Designing a minibinder against a Bacillota NUDIX hydrolase

A tryptophan in a loop of the target, a NUDIX hydrolase from Bacillota, marks a site built mostly of loops, beside strands bearing tyrosines and aliphatic side chains. All structures and binding outcomes here are computed predictions, with nothing measured at the bench.

Target: MRMECALMSELIDLYNQDRQSLCRKVDRNAYLFQPNEFMMYVLAILENEEGKFLVTRRSLNKKWAAGAWEMPGGGAKSGETSEEAIQREVKEETNLDVQNGQVVYSYFNEDETRHDNYFVDIYRFKFDFKLSDVTLNAKESIDCKFVSLEELVTMHKDQPFLHFERIMKALQQKK

Starting minibinder, 80 residues: SANYNRVKAALKKNPDHTAAYESFDDGVFTYDKEGRLYLKTEKAAIIYDFKTETVTAITVEEAKELFANKDFDEEAFGDF

The predicted pose of the binder on its target:
Amino acid sequence: MRMECALMSELIDLYNQDRQSLCRKVDRNAYLFQPNEFMMYVLAILENEEGKFLVTRRSLNKKWAAGAWEMPGGGAKSGETSEEAIQREVKEETNLDVQNGQVVYSYFNEDETRHDNYFVDIYRFKFDFKLSDVTLNAKESIDCKFVSLEELVTMHKDQPFLHFERIMKALQQKK
Amino acid sequence: SANYNRVKAALKKNPDHTAAYESFDDGVFTYDKEGRLYLKTEKAAIIYDFKTETVTAITVEEAKELFANKDFDEEAFGDF
């Protein structure tokens, strides 16, 4: 199975530091980003009516950060807007259909050594849903739960929660 | 990410790392906050330093301790 998951071409769009498309698509798994070239990532804060957040646990078979807790998200594909990308990622990972989310925090990362050049749009969606509405993609996630903000902080102290600092900044924003 | 292939290519170039190379696709890895990548497989473990582009072999037992370290770079995007 792992040998059959050899890298497929995954086309992404390049953007400049002003979030403007460079009108170029590249293979995410082969391209070394140059200065001022960025791809787009999206993350979703999925909040229920009780004010708790959906978190998912990475599969133990993941090559990176196996078993770590995170929020749904991923890289945008070529041709997607930020909103299209987050709707697709949430649907793929949780089977939830989300609309009318708000970007509550955005940031850039540029790393000349690893060529980890990207910006991230963090979305917040608040709607009435239950854990039973979630269907995980078992290849990607092995568990999910609702957590309060206090529980999220405690989880991070016990084991690093992915993107914790940025998610905390996003949750502190007022809309 | 291209970084996965950068590390794999570095392993291929050095016969001292043949076990790590041959088992690379079955391995797991993490980044630390110092710009290093730790990789372990069932057969081998290595540290790759992106700044110096060097590979250092370590024992699988040493790698297990490093993977238990809470100082990994949780802000990195390491999607594969």

Each round makes one or more swaps in the working design, the best so far, and is compared with it. Swapped residues belong to the binder, and the partners they contact belong to the target.

Problem: What does F77M do in the binder's tail loop?

Solution: It is computed to be neutral. Phenylalanine lies in a pocket of target Y41, L43, Y118, V120 and H163. Methionine reaches all but L43, suggesting that another long hydrophobic side chain can serve. F77 stays.

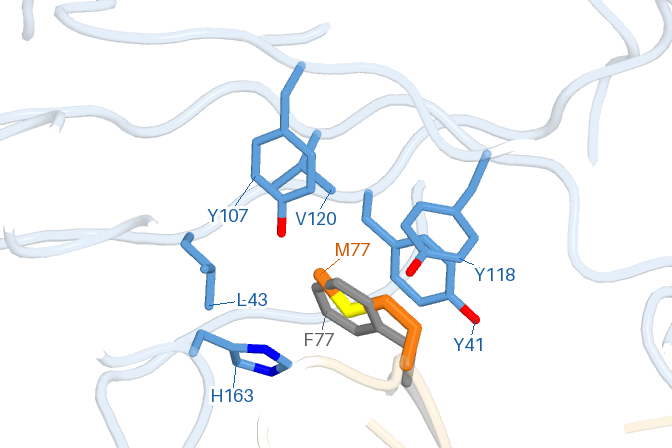
F77M near target Y41, L43 and Y118, with the old side chain gray, the new one orange and target residues blue. Here and below, any dashes link polar atoms that lie close in one sampled model; the text counts only contacts that most of the models share.

Problem: How does V28I fare in the first strand?

Solution: The prediction is essentially unchanged. Both side chains rest against target K63, and the extra carbon finds no new partner. Valine remains.

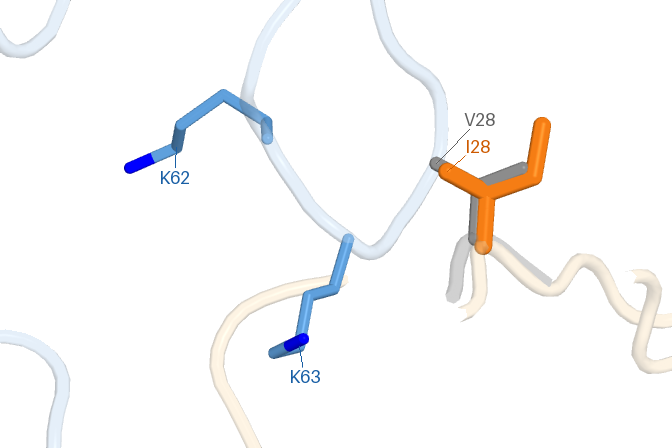
V28I beside target K62 and K63.

Problem: What about D25E in the second helix?

Solution: This too is computed to be neutral, and is set aside. The hydrogen bond to target K63 comes from the backbone, which either residue supplies.

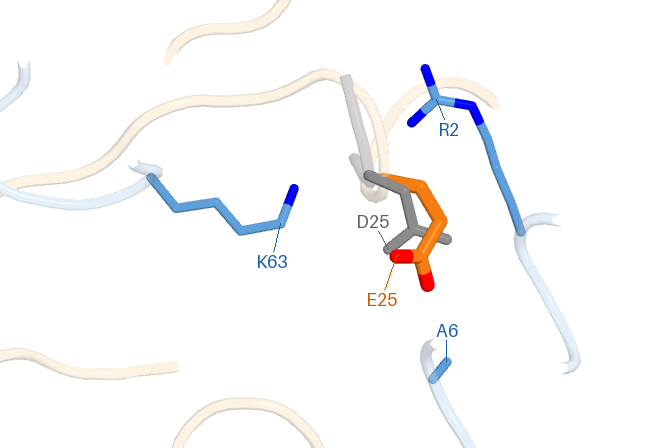
D25E with target R2, A6 and K63.

Problem: What follows from F77A in the tail?

Solution: The swap is computed to be unfavorable and is dropped. Alanine touches target Y41 and Y118 and adds a backbone hydrogen bond to Y41, but loses L43, V120 and H163, probably leaving the pocket underfilled.

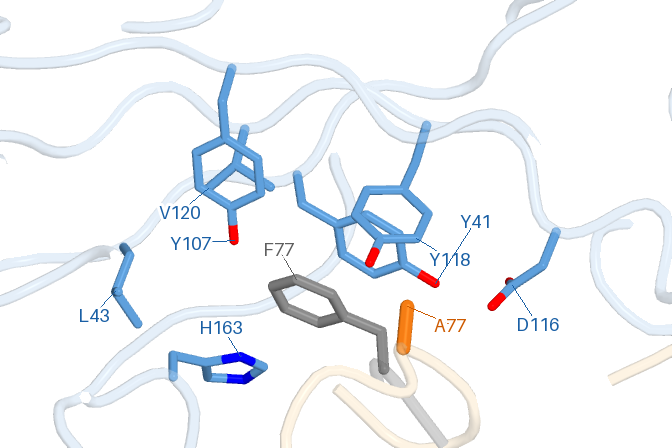
F77A among target Y41, L43, Y118 and V120.

Problem: What is the effect of removing a tail charge with E74Q?

Solution: Little computed difference results, so E74 stays. Glutamine gives up packing against target H156 and L162 but retains P160 and the backbone pairing with H163.

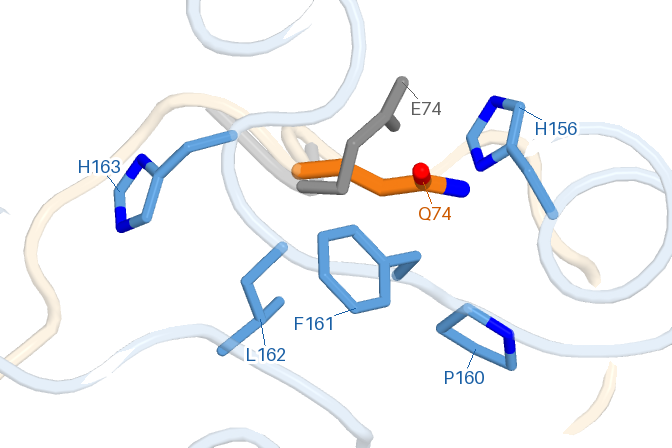
E74Q near target H156, P160 and H163.

Problem: How do R6V/Y31L/F77L fare, in the first helix, first strand and tail?

Solution: They are computed to be strongly unfavorable and are discarded. The old residues bonded to the target's T113 backbone, lay against W64 and R114, and filled the pocket. The variant cannot be placed reliably, so its contacts are unknown and no one swap takes the blame.

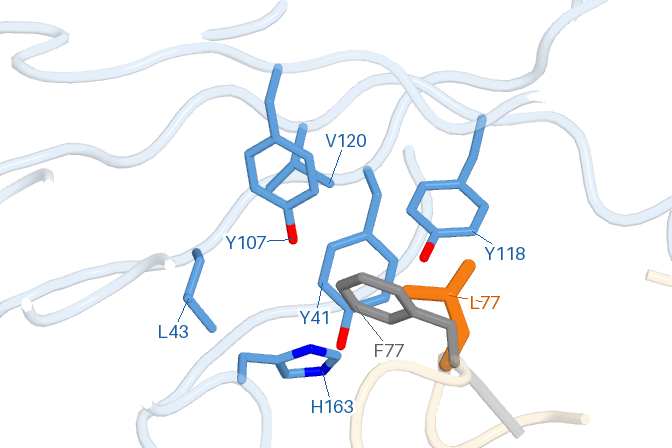
F77L with target Y41, L43 and Y118.

Problem: What happens with the loop swaps F50D/K51N/E75L?

Solution: This round is computed to be highly unfavorable and is rejected. F50 lay against target T113 and R114, K51 grazed T113, and E75 bonded to the backbone of F164 and E165. The variant's position is too uncertain to show what survives.

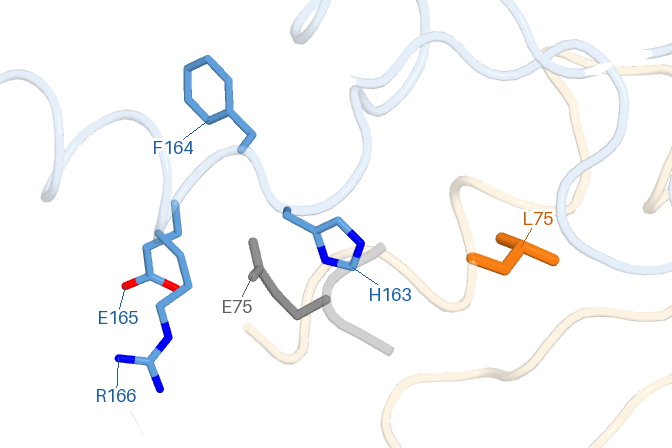
E75L, laid onto the earlier design's pose, near target F164, E165 and R166.

Problem: What does T30W do in the first strand?

Solution: It is computed to be favorable and enters the working design. Threonine only brushed target W64, whereas tryptophan lies against A65 and A68, plausibly burying more nonpolar surface. Binder F29 gains a backbone pairing with A65, and binder E74 gains hydrogen bonds to H156 and F161, although some tail packing goes.

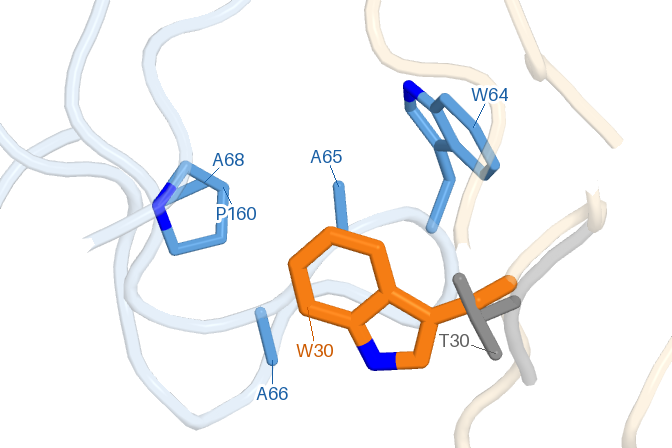
T30W beside target W64, A65 and A68.

Problem: And H17F, in a binder loop?

Solution: Computed to be favorable, it is carried forward. Neither residue touches the target consistently, so direct contacts do not explain this. Elsewhere, binder A2, Y31 and G35 gain hydrogen bonds, while binder D73 loses its salt bridge to R114.

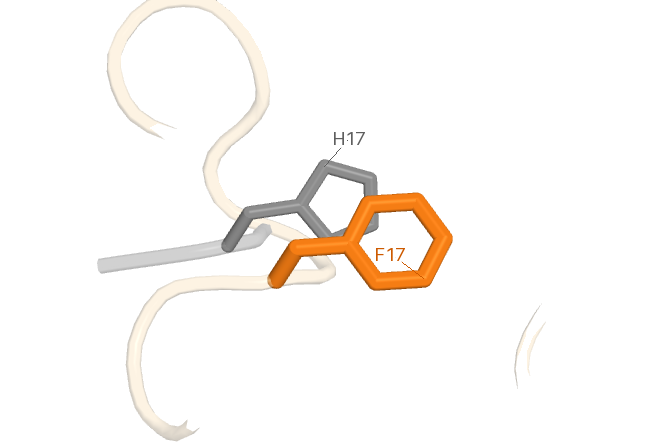
H17F, with no target residue near enough to draw.

Problem: What comes of the loop swaps G35N/E74R/A76T?

Solution: The set is computed to be favorable, and all three are kept. Glycine offered target R114 only a backbone hydrogen bond, while asparagine bonds through its side chain and nestles against T113 and R114. Threonine also bonds to R114, where alanine made only glancing contacts. Arginine trades hydrogen bonds to H156 and F161 for packing against P160, keeping the H163 backbone pairing. Polar partners may suit R114's guanidinium group, but no swap is isolated.

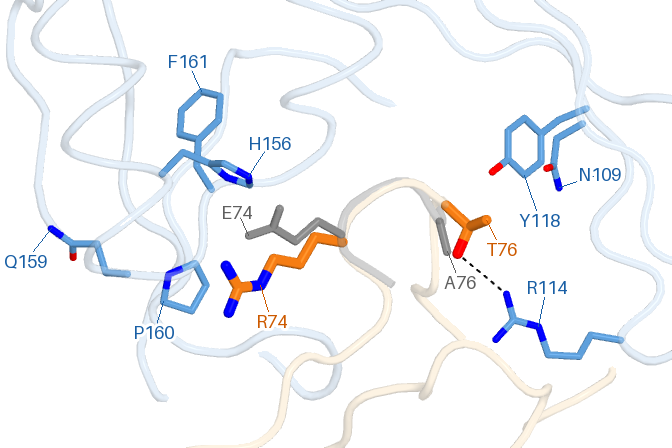
E74R/A76T near target R114, H156 and P160.

Problem: How do A2R/F29A/E75K fare, in the first helix, first strand and tail?

Solution: The combination is computed to be strongly unfavorable and is dropped. Arginine adds contacts around target L32. Alanine keeps the backbone pairing with K63 and A65 but loses the ring's packing against K63 and W64. Lysine forms a salt bridge with E165 but gives up bonds to the backbone of F164, E165 and R166. Either loss, or both, could outweigh the gains.

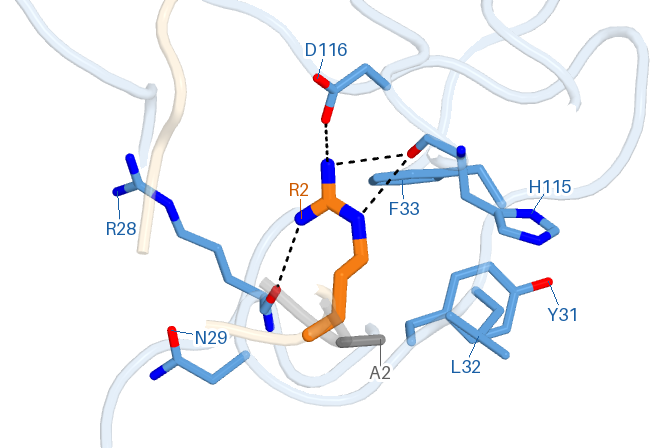
A2R among target R28, N29, L32 and H115.

Problem: What does F77T do in the tail?

Solution: It is computed to be unfavorable, so F77 stays. Threonine hydrogen-bonds to target Y41 and touches Y118, but misses L43, V120 and H163. A polar bond apparently cannot replace hydrophobic bulk here.

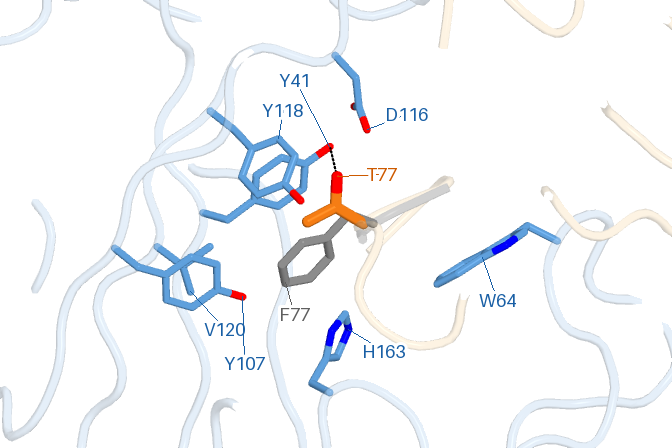
F77T near target Y41, Y118 and V120.

Problem: And F77G at the same position?

Solution: Glycine is also computed to be unfavorable and is not kept. With no side chain it merely skims target W64, R114, D116 and Y118, and the pocket packing disappears.

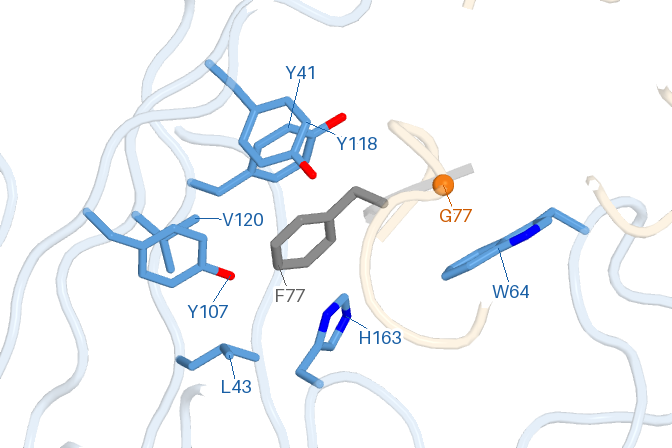
F77G with target Y41, L43, W64 and Y118.

Problem: What results from N3F in the first helix?

Solution: The computed effect is sharply unfavorable, and N3 remains. Asparagine hydrogen-bonds to the backbone of target R114. The phenyl ring cannot, and hardly reaches that residue, which suggests this spot needs a polar group.

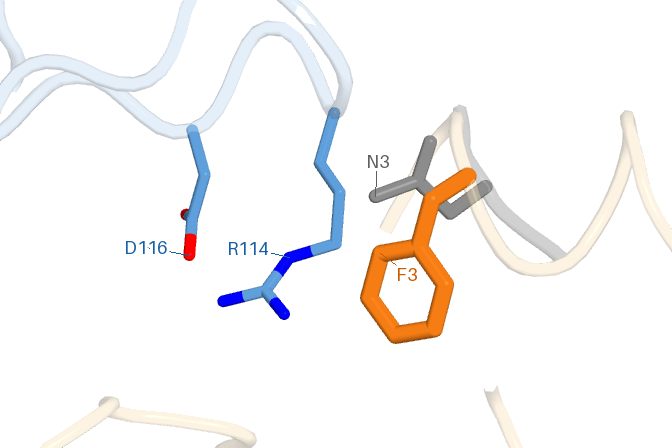
N3F beside target R114 and D116.

Problem: How does E75W fare in the tail?

Solution: It is computed to be very unfavorable and is discarded. Tryptophan keeps the backbone bond to target H163 but loses glutamate's packing and its bonds to the backbone of F164, E165 and R166. The carboxylate probably caps exposed amide groups at the start of that helix, which an indole cannot do.

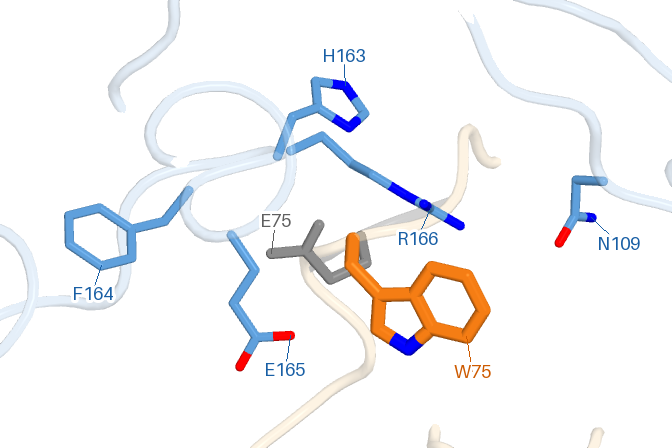
E75W near target H163, F164, E165 and R166.

Problem: What does V28I do in the first strand of the present working design?

Solution: Again it is computed to be neutral, and valine stays. The partner is now target A66, which both side chains reach.

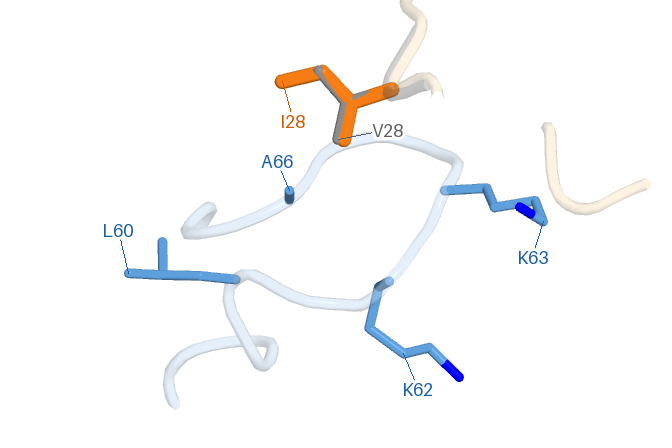
V28I with target K63 and A66.

Problem: What happens with W30K/E75D/T76A, across the first strand and tail?

Solution: Together they are computed to be strongly unfavorable and are rejected. Lysine abandons tryptophan's contacts with target A65, A68, P160 and L162. Aspartate forms a salt bridge with R166 but misses the helix backbone, perhaps being too short. Alanine loses the bond to R114, though its backbone bonds to H163. Each swap's share is unknown.

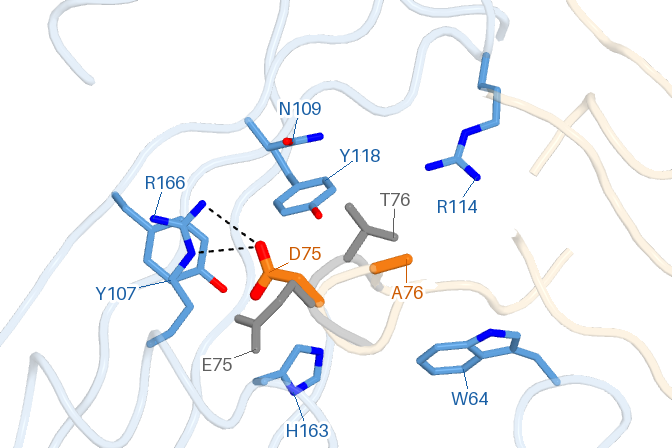
E75D/T76A near target R114, H163 and R166.

The best design carries H17F/T30W/G35N/E74R/A76T. It is computed to be far more favorable than the start, with a confidently predicted interface.

Final design: SANYNRVKAALKKNPDFTAAYESFDDGVFWYDKENRLYLKTEKAAIIYDFKTETVTAITVEEAKELFANKDFDRETFGDF

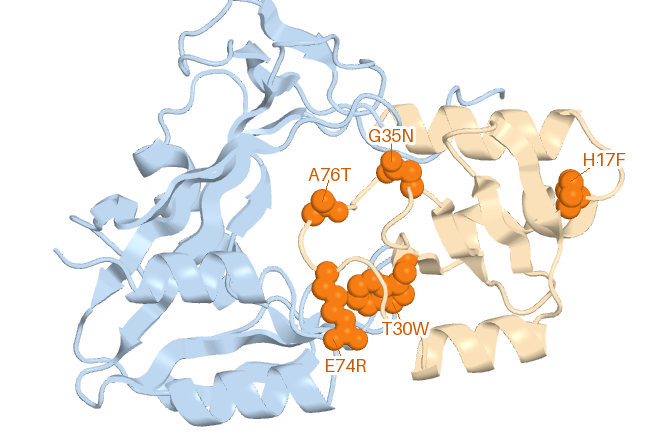
The final complex, with the target pale blue, the binder pale orange and side chains that differ from the start as orange spheres.

The predictions favor a large hydrophobic side chain at binder position 77, phenylalanine or methionine, for the pocket around target Y41 and Y118. They favor glutamate at 75 for the backbone of target F164 to R166, and asparagine at 3 for the backbone of target R114. Tryptophan at 30 covers the nonpolar patch around target A65 and A68, and phenylalanine at 17 is preferred for unclear reasons.

With less certainty, since these changed only in groups, they favor aromatic rings at binder 29 and 31 against target W64, and a ring at 50 with small polar residues at 35 and 76 around target R114. Binder positions 25, 28 and 74 tolerate conservative swaps. The predictions argue against small residues at 77 and against replacing the hydrogen-bonding side chains at 3 and 75 with bulky aromatics.